The target is an RsiV family protein from a Planococcus species.

Target sequence: MKRCFVGIGVLAALVLAGCTEEKAETKPVEIDEIELAKEDAGLTKEDAGLTLDITIPEADGLDEFNQHAVELGKELEAAVRNSETAYLEESADGTLHADGHMDFAVKFLDEQTASVLIEAYLYEAGMAHGITYLEPLNYDLRTGAAIELADLFEGDNYVADLSELAKVEIETSEVKDQLTKPFTEIKENQKFYLIPNNLVLVFDQYEITAGVAGPQKILIAKSDLKNLKDLYN

Starting minibinder: SDKKRLIELFKELQESLDRGETGLEGPVEEIYQLAKKINTPAVKKFFAFIAGPFLPMSEEVGAMLKAKAAELAALN

In silico complex, binder last:
């Protein structure tokens, strides 16, 4: 149990001894911003040719969530820093340019569920262009465990049910014109996040469309879902 | 050089994916065979990077890249 509620957006001051006396009131979990890495290439004449701006979420007491976010941020940082090694190790003549950015948005947060979307961008010299990567983090605040897509539903029909609903959404949008093949079904572990009234399916860049269309977010109204557990309604 | 060609083949793969092209087994195999020929720590790191989580791919290309990254990493 934390003695101080730590968070930039929380009114309680960081590590202040005076916050230890709250006994009768619980605060909601808050998602704080942690600046994991920040560098701006070109600020000096000896520039390294890289830019890093990595901000990750942190939720006090949610160890698996926090470790997941830290791992993602550290992996992106390493990918950017290693690009000079990967391209230049045998050349010695070039300066590689690499950019890494990570930020997040809280999509849903109540007393039981946290749904956060991490967005990362990575470019390294030699790539045709940078790439956006989306990673939803869905966690049960009572158990501290990740919420998988199957956990939202009673029974085993959710893949078929969600696939039919996603197909309708795709057919009524411009996404249908960008498909690389007819859309038939989602994965059992399709990326998703929650917002108050919708389940949002996330398809990565290239997953269902030509790459110029980017990643896709398909919104499905919770009121249309069969067998959605009451806990998530 | 072989490294310049490897980078050019990867750019071509990205451009093909950007256009929504499928049936990219040949291009992926060409990238792998060149990487295997070079067989340096730097090229192994590069291949692991393009097979890694921050570079989404189509399902077929992604699965091939991951399998070949594992093969390449196992080479002495």
């Amino acid at each position: 149990m934390k003695r101080c509620f730590v968070g930039i957006g929380v009114l309680a001051a960081l590590v202040l001894a005076g916050c230890t006396e709250e006994k009768a009131e619980t605060k909601p979990v808050e998602i704080d911003e942690i600046e994991l890495a920040k560098e701006d290439a070109g600020l000096t004449k000896e520039d390294a040719g890289l830019t890093l701006d990595i901000t990750i979420p942190e939720a006090d007491g949610l160890d698996e969530f926090n470790q997941h976010a830290v791992e993602l941020g550290k992996e992106l940082e390493a990918a950017v820093r290693n690009s000079e090694t990967a391209y230049l190790e045998e050349s010695a003549d070039g300066t590689l340019h690499a950019d890494g950015h990570m930020d997040f948005a809280v999509k849903f947060l109540d007393e039981q569920t946290a749904s956060v979307l991490i967005e990362a961008y990575l470019y390294e010299a030699g790539m045709a262009h940078g790439i956006t990567y989306l990673e939803p983090l869905n966690y049960d605040l009572r158990t501290g465990a990740a919420i998988e897509l199957a956990d939202l539903f009673e029974g085993d029909n959710y893949v078929a049910d969600l696939s039919e609903l996603a197909k309708v959404e795709i057919e009524t949008s411009e996404v249908k014109d960008q498909l690389t093949k007819p859309f038939t079904e989602i994965k059992e572990n399709q990326k998703f996040y929650l917002i108050p009234n919708n389940l949002v399916l996330v398809f990565d860049q290239y997953e269902i469309t030509a790459g110029v269309a980017g990643p896709q977010k398909i919104l499905i109204a919770k009121s249309d879902l069969k067998n959605l557990k009451d806990l998530y309604n | 050089s072989d490294k310049k060609r490897l980078i050019e083949l990867f750019k071509e793969l990205q451009e093909s994916l950007d256009r929504g092209e499928t049936g990219l087994e040949g291009p992926v195999e060409e990238i792998y065979q060149l990487a295997k020929k070079i067989n340096t720590p730097a090229v192994k790191k590069f291949f692991a990077f393009i097979a890694g989580p921050f570079l989404p791919m189509s399902e077929e290309v992604g699965a091939m890249l991951k399998a070949k990254a594992a093969e390449l990493a196992a080479l002495n």

Every structure and every effect on binding described here comes from computation, not from experiment.

What happens with tryptophan in place of the binder's Leu55 and isoleucine in place of Ser58? In the starting design, our first parent, Leu55 rests against the target's Met127 and Ile131, while loop residue Ser58 grazes its Tyr206. Predicted binding is greatly reduced. Trp55 keeps the same partners and Ile58 settles against Tyr206, but the binder's Lys11 loses Met127. The added bulk may shift the fit, though the contacts do not explain so large a drop.

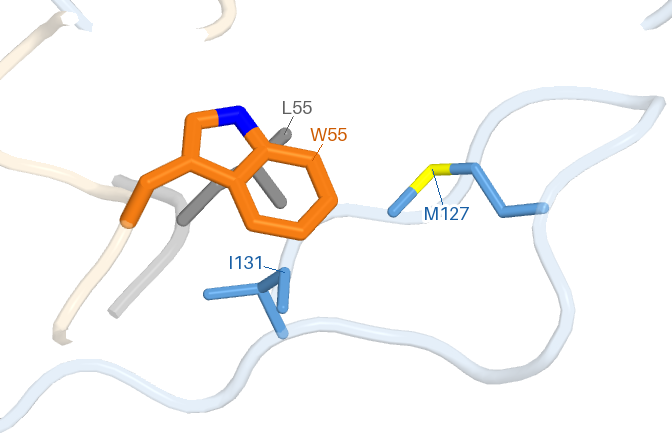
Tryptophan in place of Leu55 near Met127 and Ile131, with the old side chain gray, the new one orange and target residues blue. Throughout, dashed lines are the polar contacts of just the one model drawn; only those that persist from model to model count as bonds in the text.

How does the binder take valine in place of Ile7, phenylalanine in place of Leu17 and asparagine in place of Ser58? On helix 1, Ile7 meets the target's Tyr87 and Gly126, and Leu17 lies against its Tyr206 while hydrogen bonding to Gly211, backbone to backbone. Ser58 brushes Tyr206. Predicted binding is sharply reduced. No reliable bound arrangement emerges, so there are no new contacts to interpret.

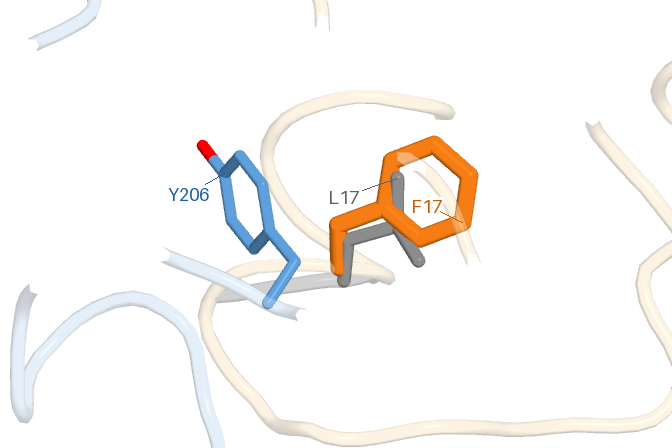
Phenylalanine in place of Leu17, with the target's Tyr206.

What about alanine in place of Lys3 and isoleucine in place of Met57? Lys3 forms a salt bridge with the target's Glu90, and Met57, on helix 3, lightly touches its Gln205 and Tyr206. This design has reduced predicted binding. Ala3 meets the target's Leu88 instead, Ile57 only skims Tyr206, and the binder's Leu55 loses Met127. Isoleucine's branching may suit this stretch of helix poorly, but the two substitutions cannot be separated here.

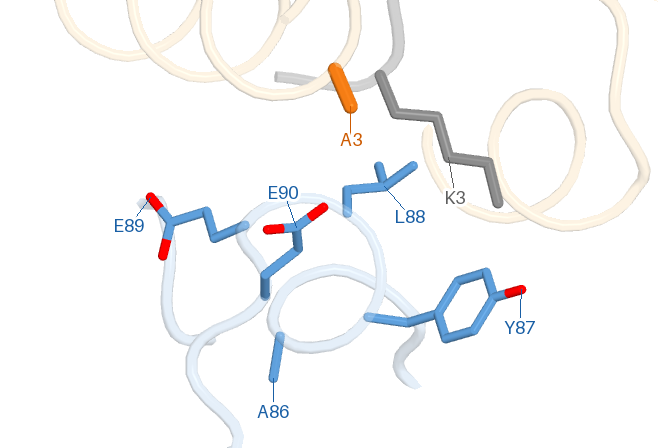
Alanine in place of Lys3, with target residues Ala86 through Glu90.

What does methionine in place of Ile50 do? This helix 3 isoleucine has no lasting contact with the target. Predicted binding is improved, and the design becomes the parent. Met50 reaches the target's Met127, which the binder's Phe49 gives up, and the binder's Lys45 gains a salt bridge to the target's Glu84. A longer, flexible, nonpolar side chain probably spans a gap that isoleucine cannot.

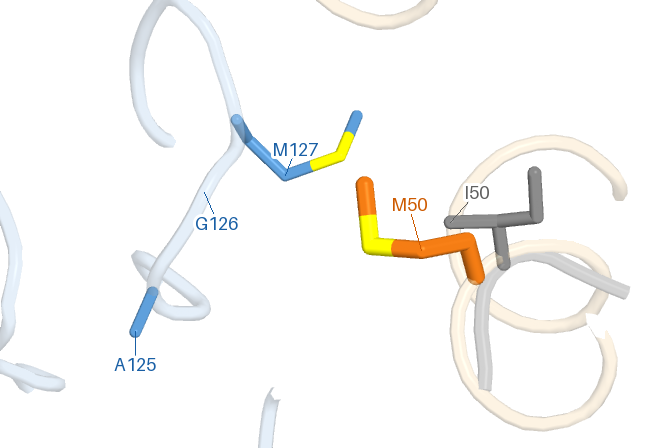
Methionine in place of Ile50 near the target's Ala125, Gly126 and Met127, with the old binder laid onto the new pose.

What follows from proline in place of Leu17 and threonine in place of Pro53? Leu17 contacts the target's Tyr206 and Gly211, and Pro53 sits against its Met127. The pair leaves predicted binding far lower, and the binder cannot be placed with confidence. Proline may distort helix 1 where its backbone meets the target, although the change at 53 could also contribute.

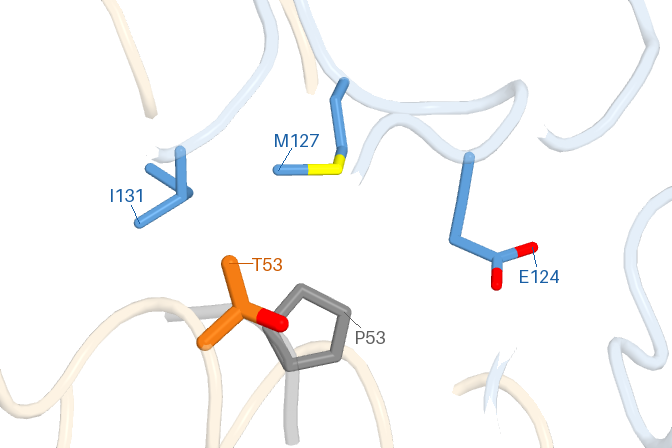
Threonine in place of Pro53, with the target's Glu124, Met127 and Ile131.

How does a design fare with glycine in place of Asp18, glutamate in place of Arg19 and leucine in place of Ala42? Asp18 hydrogen bonds to the target's His129 and Tyr206, and through its backbone to Gly211 and Val212. Arg19 grazes the target's Ala210, and Ala42 has no regular partner. Predicted binding is heavily reduced, with no trustworthy model of the complex. Asp18 is the natural suspect, since glycine removes its polar side chain and loosens the helix, but it is not changed alone.

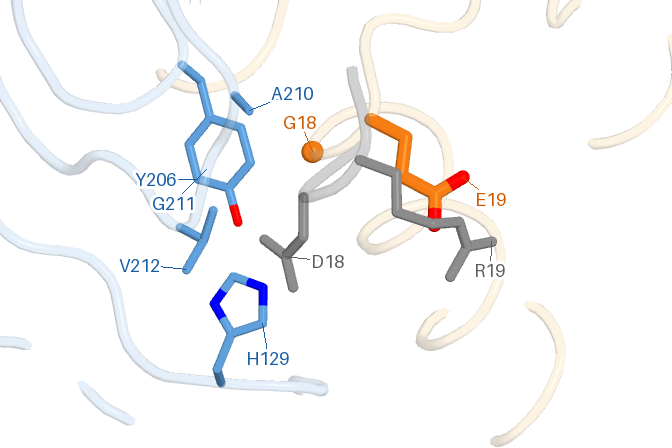
Glycine in place of Asp18 and glutamate in place of Arg19, with the target's His129, Tyr206 and Ala210 through Val212.

What if arginine goes in place of both Phe49 and Pro56? On helix 3, Phe49 lies against the target's Glu84 and Glu124, and Pro56 against its Tyr133. The result is improved predicted binding, and both substitutions pass into the new parent. Arg49 runs along the target's Asn82, Ser83 and Glu84, hydrogen bonding to the Asn82 backbone. Arg56 forms a salt bridge with the target's Glu75 while lying across Ile131 and Tyr133. Arginine plausibly suits a surface where acids border nonpolar patches, though the gain belongs to the pair.

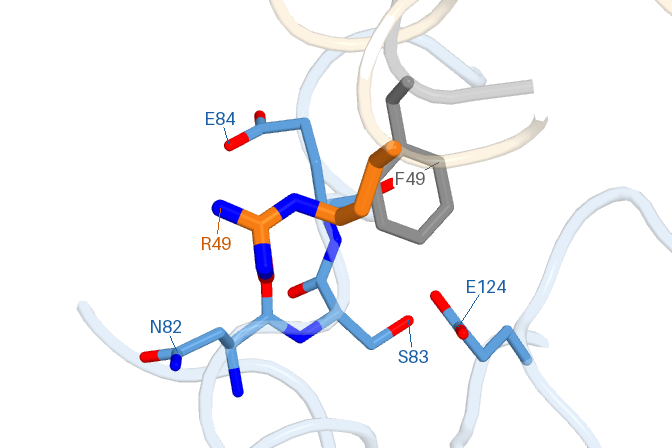
Arginine in place of Phe49, with the target's Asn82, Ser83, Glu84 and Glu124.

Does isoleucine in place of Lys3 make a difference? In the current parent, Lys3 leans on the target's Tyr87. Predicted binding is essentially unchanged, and the parent stays. Ile3 finds no steady partner, and the binder's Ile7 and Val43 also lose Tyr87, which suggests that these contacts contribute little.

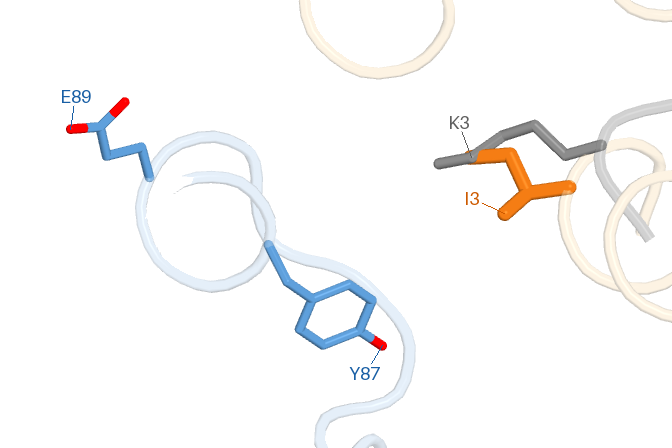
Isoleucine in place of Lys3, with the target's Tyr87 and Glu89.

And asparagine in place of Met50? The methionine now covers the target's Gly126 and Met127. This single substitution greatly reduces predicted binding. Asn50 only brushes the target's Ala125 and Gly126, and no longer reaches Met127. Short and polar, it apparently cannot supply the reach and nonpolar surface that this loop favors.

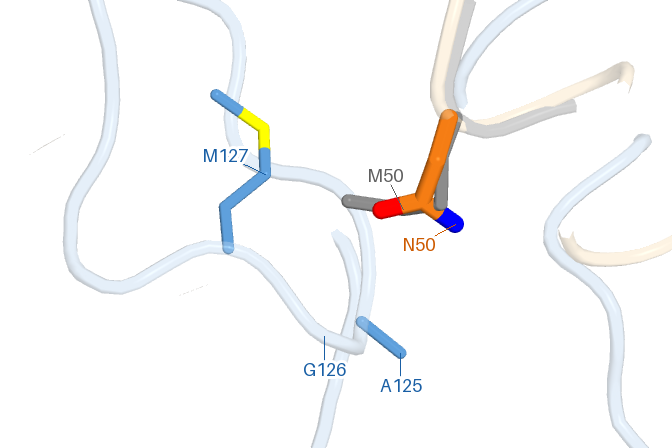
Asparagine in place of Met50, with the target's Ala125, Gly126 and Met127.

What comes of arginine in place of Thr22, tyrosine in place of Phe46 and glutamine in place of Arg56? Loop residue Thr22 skims the target's Thr180, Phe46 nestles against its Tyr87 and Leu88, and Arg56 spans its Glu75, Ile131 and Tyr133. Predicted binding is reduced. Arg22 remains on the fringe, Tyr46 keeps only Tyr87, and Gln56 keeps only Tyr133. Losing the salt bridge to Glu75 is one likely cost, and the added hydroxyl at 46 may be another.

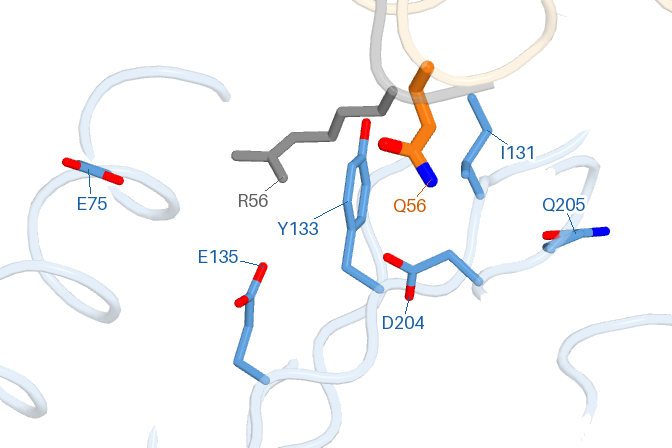
Glutamine in place of Arg56, with target residues including Glu75, Ile131 and Tyr133.

What is the effect of leucine in place of Ile38, threonine in place of Arg49 and phenylalanine in place of Met50? Ile38, on helix 2, grazes the target's Tyr87. Arg49 follows its Asn82 through Glu84, and Met50 covers its Gly126 and Met127. Together the substitutions reduce predicted binding steeply. Leu38 loses touch, Thr49 retains only Asn82, and Phe50 keeps both of methionine's partners. A rigid ring may fit the loop less well than a flexible chain, but the contacts do not identify the cause.

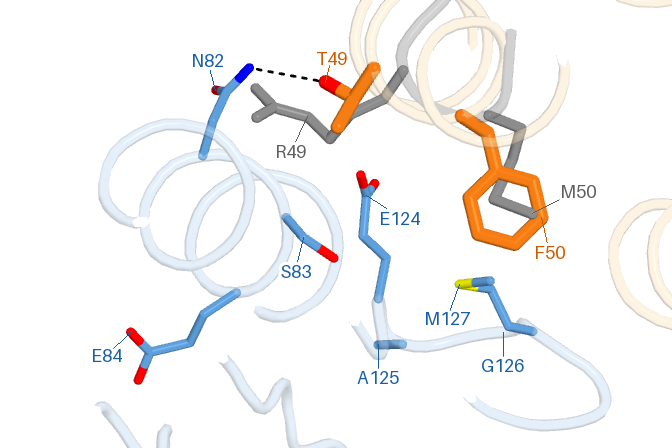
Threonine in place of Arg49 and phenylalanine in place of Met50, with the target's Asn82 through Glu84 and Glu124 through Met127.

How do alanine in place of Lys3, tyrosine in place of Glu15 and lysine in place of Glu71 work together? Lys3 meets the target's Tyr87, Glu15 just reaches its Ala128, and Glu71, on helix 4, has no consistent contact. Predicted binding is improved, so all three are carried forward in the next parent. Tyr15 makes fuller contact with Ala128, Ala3 brushes the target's Glu90, and Lys71 still has no partner. The ring may cover the loop better, and shedding two glutamates may help near an acidic target, but neither effect is isolated.

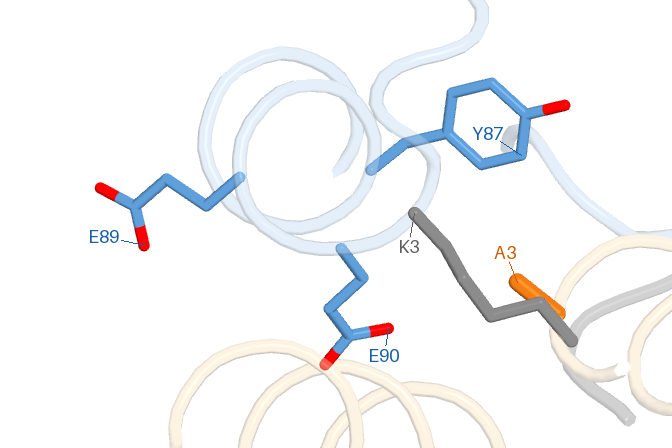
Alanine in place of Lys3, with the target's Tyr87, Glu89 and Glu90.

What happens with valine in place of Pro53 and lysine in place of Arg56? Pro53 sits against the target's Glu124 and Met127, while Arg56 pairs with its Glu75 and lies over Ile131 and Tyr133. Here predicted binding is reduced. Val53 keeps proline's partners, and Lys56 touches the target's Leu122, Ile131 and Tyr133, but the salt bridge is gone and the binder's Met50 loses Met127. Positive charge alone may not replace arginine's reach, or valine may alter the local shape of the helix.

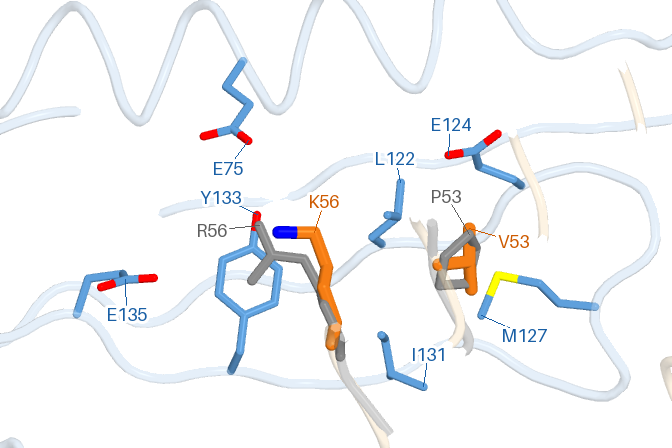
Lysine in place of Arg56 and valine in place of Pro53, with target residues including Glu75, Glu124, Met127, Ile131 and Tyr133.

What does proline in place of Arg49 do? In this parent the arginine forms a salt bridge with the target's Glu124, hydrogen bonds to its Ser83 and the Ala125 backbone, and touches Ala86. Predicted binding is about the same, and the parent is kept. Pro49 meets only the target's Asn82, while the binder's Arg56 gains a salt bridge to the target's Glu135. That may compensate, or Arg49's exposed polar contacts may be worth less than they appear.

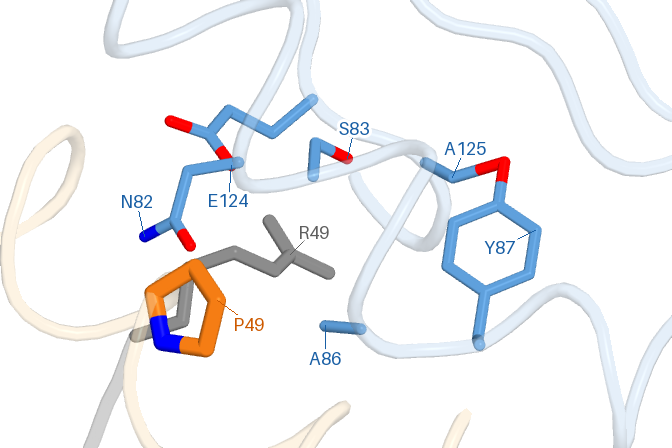
Proline in place of Arg49, with target residues including Asn82, Ser83, Glu124 and Ala125.

How about lysine in place of Phe46? The ring rests against the target's Tyr87 and Gly126. The substitution reduces predicted binding. Lys46 gives up both contacts and hydrogen bonds to the target's Ala125 backbone, a bond that the binder's Arg49 loses. A flexible, charged chain is probably a poor replacement for a flat nonpolar face beside Tyr87.

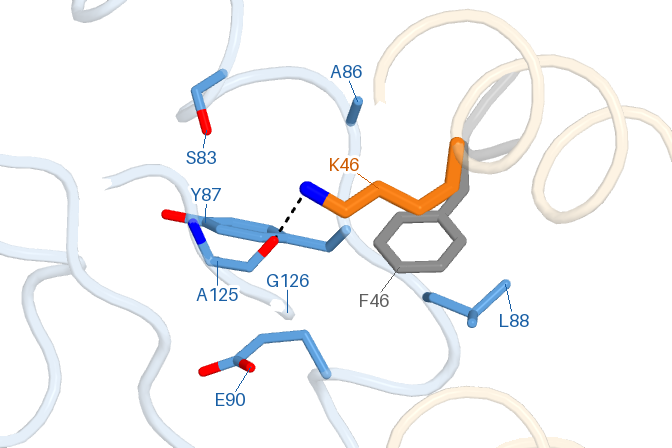
Lysine in place of Phe46, with target residues including Tyr87, Ala125 and Gly126.

What results from asparagine in place of Gln14, serine in place of Ala42 and phenylalanine in place of Arg49? Gln14 hydrogen bonds to the backbone of the target's Ala128 and His129, Ala42 has no steady partner, and Arg49 links its Ser83, Glu124 and Ala125. Predicted binding is reduced by a wide margin. Asn14 keeps the Ala128 bond but trades His129 for the target's Tyr206. Ser42 bonds to the target's Tyr87, Glu89 and Glu90, and Phe49 stays in contact without arginine's polar bonds. Since position 49 tolerates proline, shortening Gln14 is a plausible cause, though an unproven one.

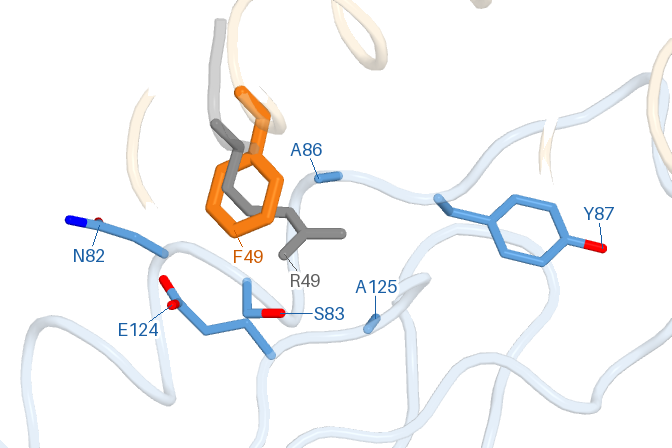
Phenylalanine in place of Arg49, with target residues including Asn82, Ser83, Ala86 and Glu124.

How does the binder respond to arginine in place of Ala42 and methionine in place of Phe46? Ala42 makes no regular contact, while Phe46 lies against the target's Tyr87 and Gly126. The design shows reduced predicted binding. Arg42 gains a salt bridge to the target's Glu89, but Met46 keeps only Tyr87, and the binder's Arg49 loses its bonds to Glu124 and Ala125. As with lysine at 46, the missing ring may be responsible.

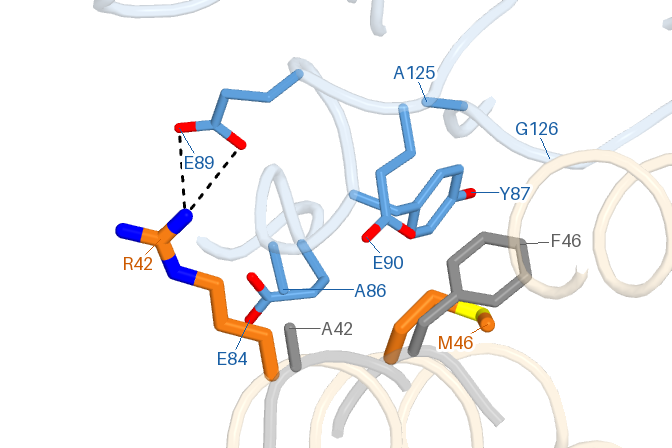
Methionine in place of Phe46 and arginine in place of Ala42, with target residues including Ala86, Tyr87, Glu89 and Gly126.

What about aspartate in place of Gly23 and serine in place of Pro53? Gly23 sits in a loop with no lasting target contact, and Pro53 meets the target's Glu124 and Met127. Predicted binding is reduced. Asp23 finds no partner, while Ser53 hydrogen bonds to Glu124 but leaves Met127. Proline's compact ring may fit better here, or losing glycine may strain the binder's loop.

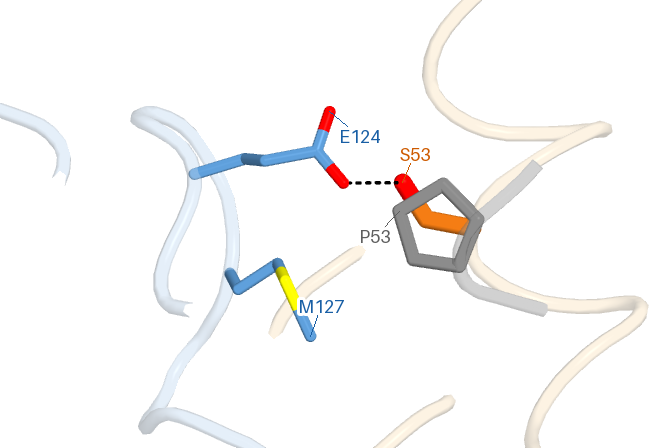
Serine in place of Pro53, with the target's Glu124 and Met127.

The best design overall is the parent carrying Ala3, Tyr15, Arg49, Met50, Arg56 and Lys71. Its predicted binding is greatly improved over the start, and its interface is modelled with confidence.

Final sequence: SDAKRLIELFKELQYSLDRGETGLEGPVEEIYQLAKKINTPAVKKFFARMAGPFLRMSEEVGAMLKAKAAKLAALN

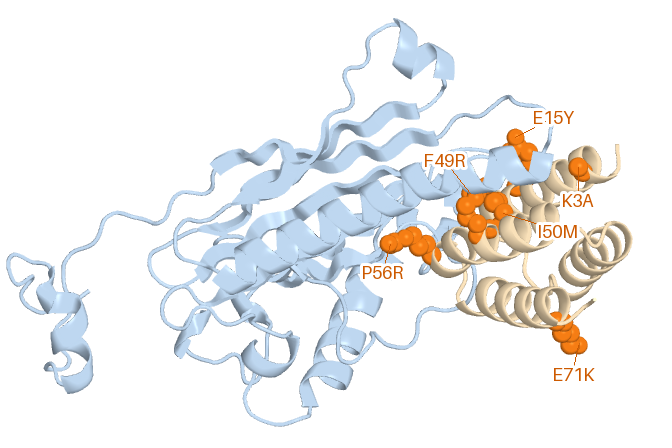
The final complex, with the target pale blue, the binder pale orange and side chains that differ from the start shown as orange spheres.

The predictions favor a binder that holds the target's loop from Glu124 to His129 between helices 1 and 3. On helix 3, the clearest preferences are a long, flexible, nonpolar methionine at 50, against the target's Gly126 and Met127, and a phenylalanine at 46, against its Tyr87. Arg56, which joins a salt bridge to the target's Glu75 with contact across Ile131 and Tyr133, also looks valuable, as does Pro53, though both are only ever changed alongside other positions.

On helix 1, with the same caveat, the predictions favor Gln14 for bonding to the target's loop backbone, Tyr15 over its Ala128, and Leu17 and Asp18 for engaging its Tyr206 and Gly211. Binder positions 3 and 49 are more forgiving.

The changes to avoid are a short polar residue at 50, loss of the ring at 46 and, more tentatively, helix-breaking residues at 17 or 18 and extra bulk at 55 and 58. New hydrogen bonds or salt bridges at the edge of the site do not make up for disturbing the central contacts in these predictions.